# Designing a minibinder against a Hyphomicrobiales nucleotidyltransferase domain

This site asks one small protein to satisfy two kinds of chemistry. Aromatic and aliphatic side chains offer nonpolar surface to bury, but among them lie charged groups, mostly acidic, that are costly to remove from water unless they find a partner. The target is a nucleotidyltransferase domain-containing protein from Hyphomicrobiales, and the binder is a 93-residue minibinder that meets it with helices 3 and 4.

Target sequence: MTLELADRQLEDVVSKRAAARLRAFRRDAERLLPGRVTEVVLFGSRARGEARRDSDYDVAVFVEGLEESWPTTRVLVEASYPHLVKGYYISPVALPSDFIARKEAALAYAIAREGIKVP

Starting design: DDLEELYRFAEDSRSRIVARRFMRAIARLKRKVRRSRSGDSRPDLVRSLRDMIFRFLDDVARRELPEDTFWYIRKLFLRIVVRVIREAERRAQ

Backbone model:
């Protein structure tokens, strides 16, 4: 994780209500993947401060021991549904804990550059 | 528009198949939302929409697309689902 990722707060780029939902989503992820969530990061247009009202909340969930992303991402997408119904469009993706360090996809660079931790 | 964005990823036959399945899934979802005015309970509707969404996403996952591409397809699908739901809510006012 870069130093830039550690320096900004959720409330710098999203409303208090959105920040509360992102924190609740992190708690749900931790409950559904006990002991395996190593970090949760907001990225994309919301993290860049470029979001429109209807923009997604792009959320990377870094997972220890992740073999395939989709089975775990599927669980996270299902957990996002209560927020979706309330108008908070959380778009999660499960990634290996070393995903950014691997530098194998454009997504890794986007998260490293613009990510904001979800505490 | 979202359709043009989807077809930009349809550079090969596998991507075109995904685009067609995407459009079929959206059409089914639109029909389900329209029919919900006929008395489905909200928990039943939410469950049914979730099932339809996951049926599509599980099918796309089996196509073994690059993770970036799959993530983008999921994001685009979600965005369209949200627009469909919001349009239905506006009509009910």
């Amino acid at each position: 994780m870069t130093l830039e990722l550690a320096d900004r707060q959720l409330e710098d780029v999203v409303s208090k209500r959105a920040a509360a939902r992102l924190r609740a989503f992190r708690r749900d992820a931790e409950r559904l993947l006990p002991g395996r969530v190593t970090e949760v990061v907001l990225f994309g247009s919301r993290a860049r401060g470029e979001a429109r009202r209807d923009s997604d909340y792009d959320v990377a969930v870094f997972v220890e021991g992740l073999e395939e992303s989709w089975p775990t991402t599927r669980v996270l997408v299902e957990a996002s549904y209560p927020h979706l119904v309330k108008g908070y469009y959380i778009s999660p993706v499960a990634l290996p804990s070393d995903f950014i360090a691997r530098k194998e996809a454009a997504l890794a660079y986007a998260i490293a550059r613009e990510g904001i931790k979800v505490p | 528009d979202d359709l043009e964005e989807l077809y930009r990823f349809a550079e090969d036959s596998r991507s075109r198949i995904v685009a067609r399945r995407f459009m079929r899934a959206i059409a089914r979802l639109k029909r389900k939302v329209r029919r919900s005015r006929s008395g489905d309970s909200r928990p039943d509707l939410v469950r049914s929409l979730r099932d339809m969404i996951f049926r599509f996403l599980d099918d796309v996952a089996r196509r073994e697309l690059p993770e970036d591409t799959f993530w983008y397809i999921r994001k685009l699908f979600l965005r369209i689902v949200v627009r469909v739901i919001r349009e239905a809510e506006r009509r009910a006012q």

All structures and outcomes described here come from computational prediction and assessment of the interface, and none is measured. Each candidate makes substitutions in the incumbent, the best binder design so far, and is compared with it.

(1) V82R replaces a helix 4 valine that rests against target L84 and Y89. The predicted interaction with the target is essentially unaffected, so the starting design stays. The arginine keeps the Y89 contact, forms a salt bridge with target D56 and hydrogen-bonds to the backbone of target D54. The cost of desolvating these groups may offset the new bonds in this setting.

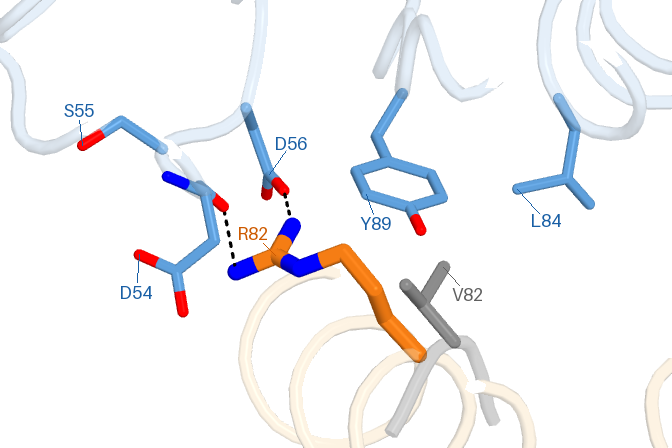
V82R near target D54, D56, L84 and Y89, with the old side chain in gray, the new one in orange and target residues in blue. These views use one predicted model apiece and draw its polar contacts as dashes; the description keeps to bonds found in a majority of the models.

(2) L57G removes a helix 3 side chain that touches target W70, while W71N replaces a helix 4 tryptophan lying against target F43, D58 and V93. In silico, affinity declines sharply relative to the incumbent. The binder cannot be placed reliably, so there are no new contacts to inspect. Both substitutions give up nonpolar surface, and glycine may also loosen the helix, but their effects cannot be separated here.

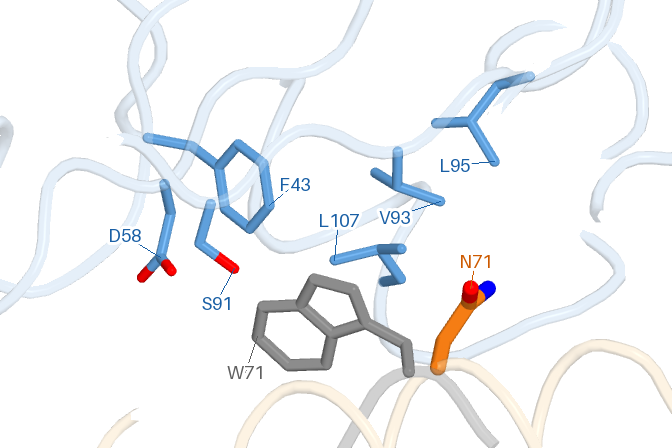
W71N among target F43, D58, V93 and L107.

(3) F54W and F70W enlarge two binder rings. F54 in helix 3 contacts target W70, R74, V77 and E78, and F70 in helix 4 also meets target W70. The pair seems to diminish predicted affinity greatly, and is discarded. No dependable bound arrangement emerges, possibly because the space around target W70 cannot accommodate one or both indoles.

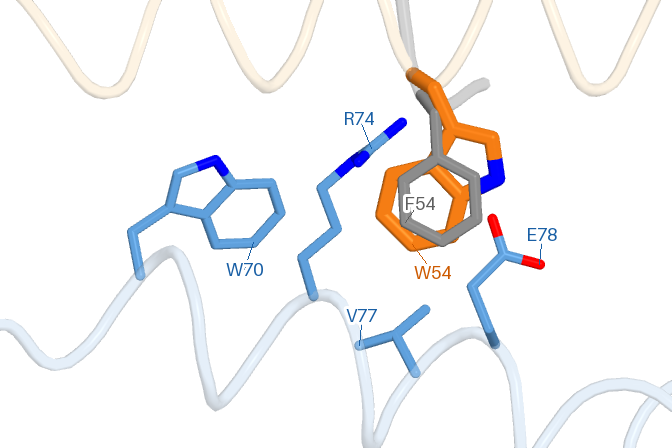
F54W beside target W70, R74, V77 and E78.

(4) E67I replaces a helix 4 glutamate that only grazes target S69 and V93. The computed verdict is a gain, and this candidate becomes the incumbent. I67 packs against target F99, and its neighbor D68 now touches target A106 and hydrogen-bonds to the backbone of target L107, although binder R74 leaves target W70. A hydrocarbon side chain probably suits this nonpolar patch better than an unpaired carboxylate.

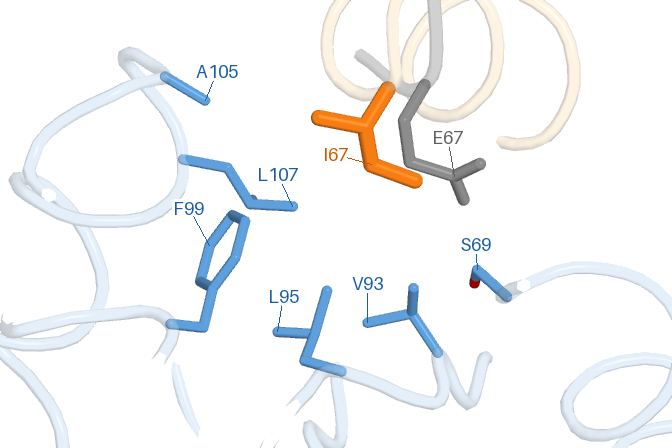
E67I with target S69, V93, F99 and L107.

(5) L57V shortens the helix 3 leucine that leans on target W70. The modelled interaction suffers badly, and leucine stays. Valine still reaches the tryptophan, but binder D58 no longer packs against target R74. This modest change in contacts hardly explains so large a loss. Valine's shorter reach and lower helix propensity may both contribute.

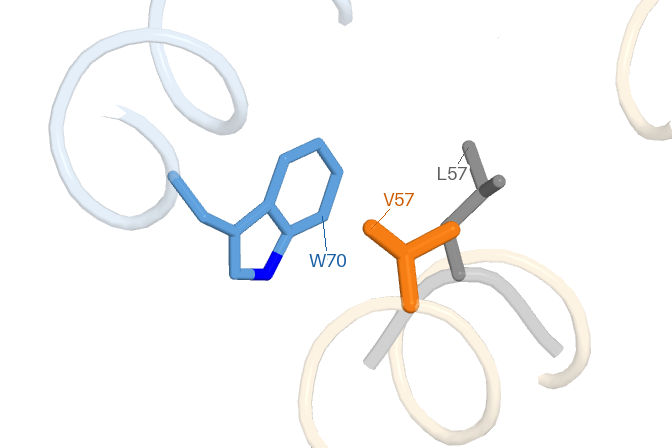
L57V next to target W70.

(6) F54L replaces the ring that contacts target W70, R74, V77 and E78, and V82R replaces a valine now touching only target Y89. Computed affinity improves over the incumbent, and both substitutions are carried forward. L54 keeps the ring's partners, while R82 retains Y89 and pairs with target D56. Binder R86 gains a salt bridge to target D54 and binder R47 meets target Y81, though binder R50 loses its bridge to target E78. Since V82R alone is neutral in candidate 1, the gain may come from the leucine, from a setting that now suits arginine, or from both.

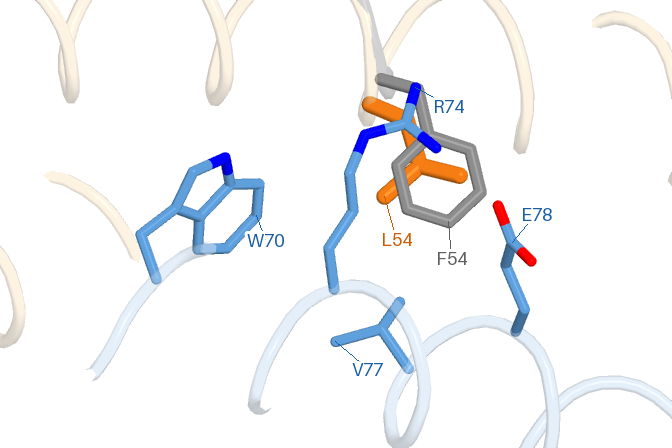
F54L facing target W70, R74, V77 and E78.

(7) L54Y and A61Q put larger, more polar residues in helix 3, where L54 spans target W70, R74, V77 and E78 and A61 touches target W70. Together they appear to weaken predicted binding severely, and neither is kept. Of the leucine's partners, Y54 retains only V77, whereas Q61 still meets W70. The backbone of binder P43 also loses a hydrogen bond to target Y81. A poorly fitting tyrosine is a plausible cause, though glutamine may share responsibility.

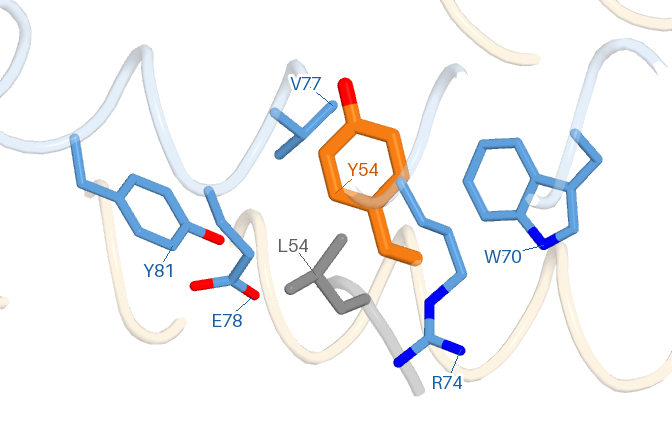
L54Y with target W70, R74, V77, E78 and Y81.

(8) A61L and F70A enlarge one binder side chain and shrink another, both in contact with target W70. The prediction is a loss, so the incumbent stands. L61 touches the tryptophan, but A70 makes no lasting target contact. Target W70 also loses its packing with binder L54 and its hydrogen bond to binder D58. Moving bulk from helix 4 to helix 3 seems to disturb the fit around this ring, despite new contacts with target T73, V77 and L95.

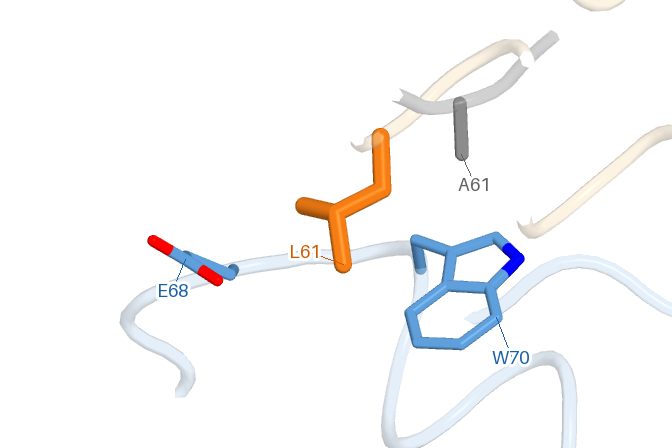
A61L near target E68 and W70.

(9) R50F replaces a helix 3 arginine lying on target Y81, and R74T replaces a helix 4 arginine that hydrogen-bonds to the backbone of target P92. The predicted interaction suffers, and both arginines stay. F50 spreads across target V77, E78, Y81 and L84, but T74 has no steady partner. Binder L54 leaves target W70, and the bond from binder P43 to target Y81 disappears. These losses may outweigh the added packing.

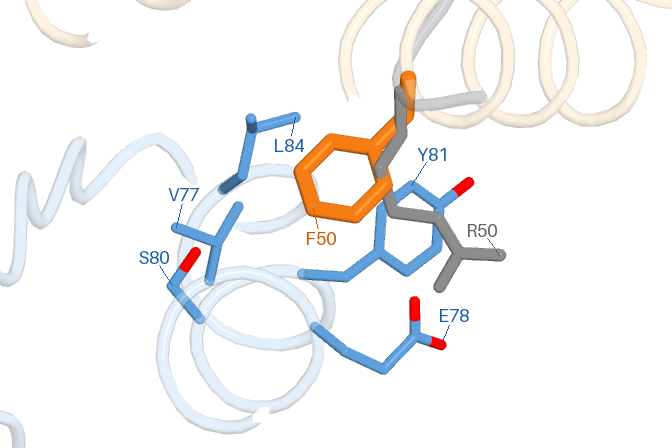
R50F among target V77, E78, Y81 and L84.

(10) R50E reverses the charge of the residue touching target Y81, while K75I removes a helix 4 lysine paired with target D56 and D58. In silico, affinity falls far below the incumbent's. The complex is too uncertain to show contacts, but electrostatics offers a likely explanation: isoleucine cannot pair with the aspartates, and glutamate would bring negative charge near target E78.

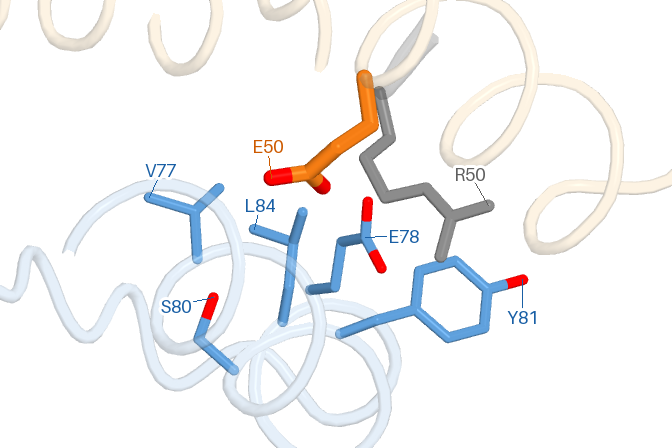
R50E beside target V77, E78, Y81 and L84.

(11) W71N, now alone, replaces the tryptophan seated against target F43, D58, V93 and L107. It seems to diminish predicted affinity greatly, and tryptophan is retained. Asparagine merely brushes V93 and L107, and helix 3 loses contacts with target Y81 and W70. The large indole probably fills this part of the site and helps position the whole binder. Its removal could also account for much of the loss in candidate 2.

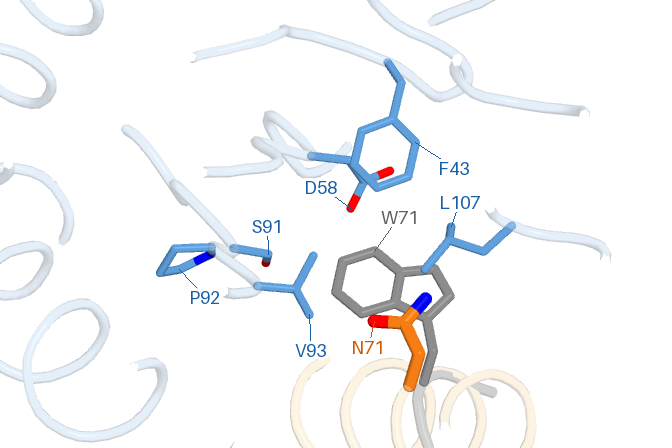
W71N with target F43, D58, S91, P92, V93 and L107.

(12) R82Y replaces the arginine that pairs with target D56 and lies against target Y89. The computed verdict is a loss, leaving the incumbent in place. Tyrosine touches target D56, L84 and Y89 but cannot form a salt bridge, and binder L54 slips away from target W70 and V77. Broader packing apparently does not make up for positive charge beside this acidic loop.

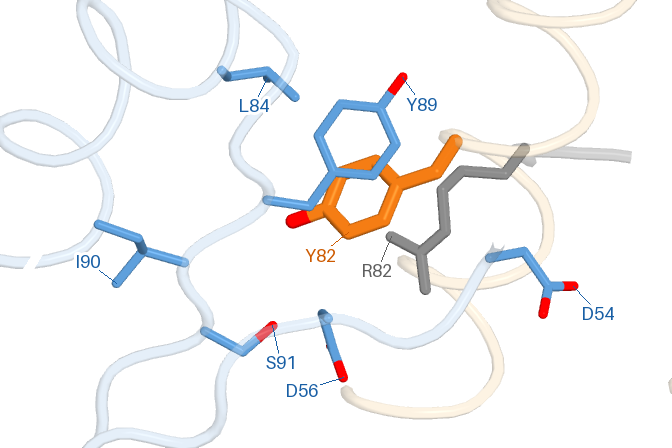
R82Y near target D54, D56, L84 and Y89.

(13) R82V restores the original valine in place of the same arginine, the partner of target D56 and Y89. The modelled interaction suffers, so R82 remains. Valine keeps only Y89, and binder L54 again loses target W70 and V77. This reversion isolates a contribution from arginine that is not apparent in candidate 1, suggesting that its value depends on L54, I67 or both.

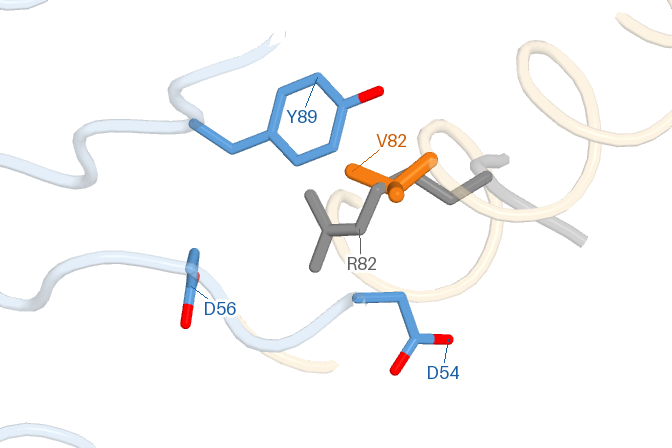
R82V alongside target D54, D56 and Y89.

(14) V46L and R50L alter successive turns of helix 3, where V46 contacts target Y81, L84 and V85 and R50 rests on target Y81. Computed affinity rises above the incumbent's, and both leucines are adopted. L46 packs against L84 and V85, and L50 against Y81. Binder R47 gains a salt bridge with target E78, although the acidic binder D51 also approaches that glutamate. Leucines may suit this nonpolar face while R47 handles the charge, but neither substitution can be credited alone.

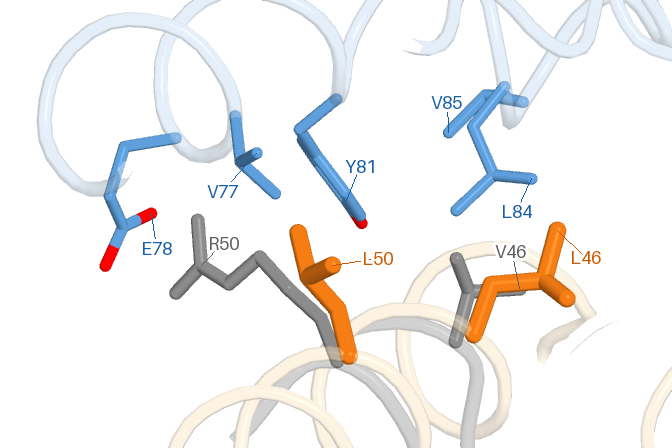
V46L and R50L facing target V77, E78, Y81, L84 and V85.

(15) R74Q and I85R both lie in helix 4. Binder R74 hydrogen-bonds to target S91 and the backbone of target P92, while I85 has no consistent target contact. The pair seems to reduce predicted affinity and is set aside. Q74 preserves the hydrogen bonds and R85 adds one to target Y89, so the contacts do not explain the decline. The charge at binder position 74 may matter, or I85 may support the binder's own fold.

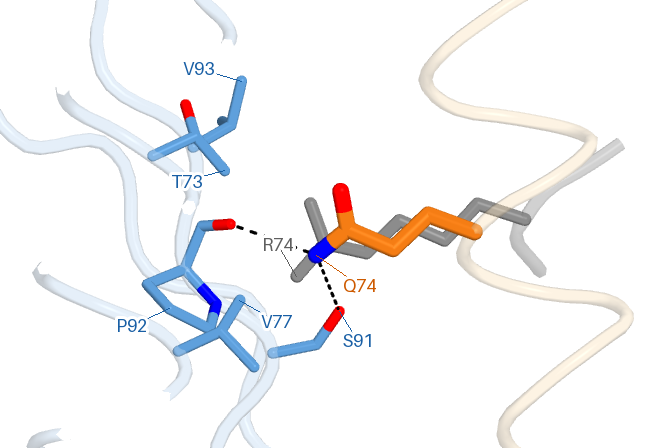
R74Q with target T73, V77, S91, P92 and V93.

(16) A61S adds a hydroxyl to the alanine touching target W70, and I85R again replaces the isoleucine that lacks a steady target partner. The prediction is a large loss, and the incumbent is unchanged. S61 still meets W70, while R85 only skims target L84, V85 and Y89. The contacts give no clear cause. A hydroxyl may be unwelcome against the indole, and I85R is suspect because both candidates carrying it decline, though it is never tested alone.

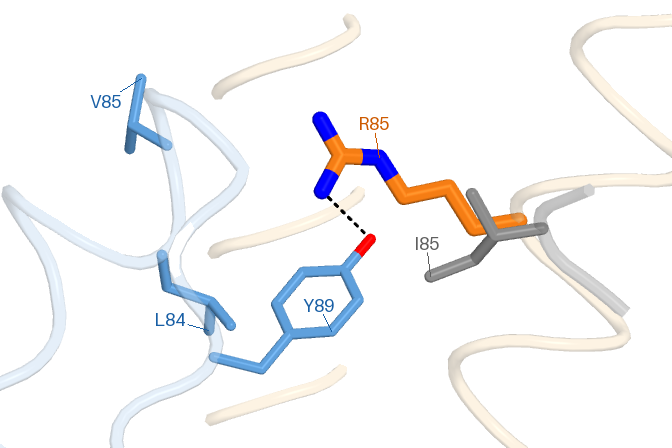
I85R near target L84, V85 and Y89.

The best design overall is candidate 14, which carries V46L, R50L, F54L, E67I and V82R. It is predicted to bind far better than the starting design, and its interface is modelled with confidence.

Final sequence: DDLEELYRFAEDSRSRIVARRFMRAIARLKRKVRRSRSGDSRPDLLRSLLDMILRFLDDVARRELPIDTFWYIRKLFLRIVRRVIREAERRAQ

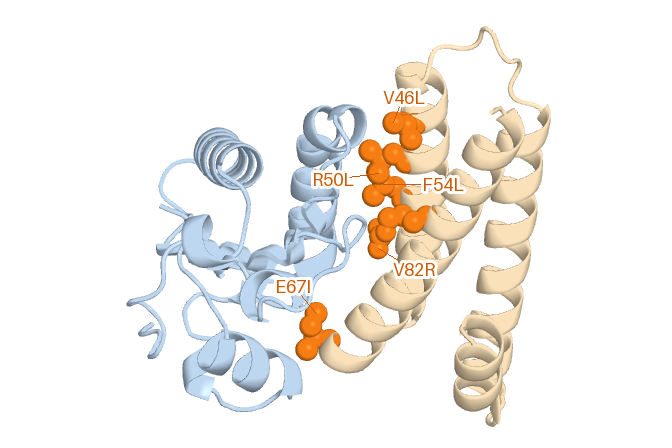
The final complex, with the target in pale blue, the binder in pale orange and side chains that differ from the start as orange spheres.

Along the target's helical face, the predictions favor close, largely aliphatic packing. Binder leucines 46 and 50 cover target Y81, L84 and V85, while binder L54, L57, A61 and F70 surround target W70. Binder D58 hydrogen-bonds to that tryptophan and pairs with target R74. Valine at binder position 57 is strongly disfavored. Tryptophan or tyrosine at 54 and replacements of A61 or F70 also look risky, although that evidence comes only from paired substitutions.

On binder helix 4, the predictions favor a nonpolar isoleucine at 67 against target F99 and a large tryptophan at 71 against target F43, V93 and L107, where the small, polar asparagine is costly. They also favor positive charge opposite the target's acids: binder K75, R82 and R86 meet the cluster of target D54, D56 and D58, and binder R47 on helix 3 meets target E78. Binder R74 and I85 are best retained, again on paired evidence. The changes to avoid are those that strip charge from the aspartates' partners or unsettle the packing around target W70, even when they add contacts elsewhere.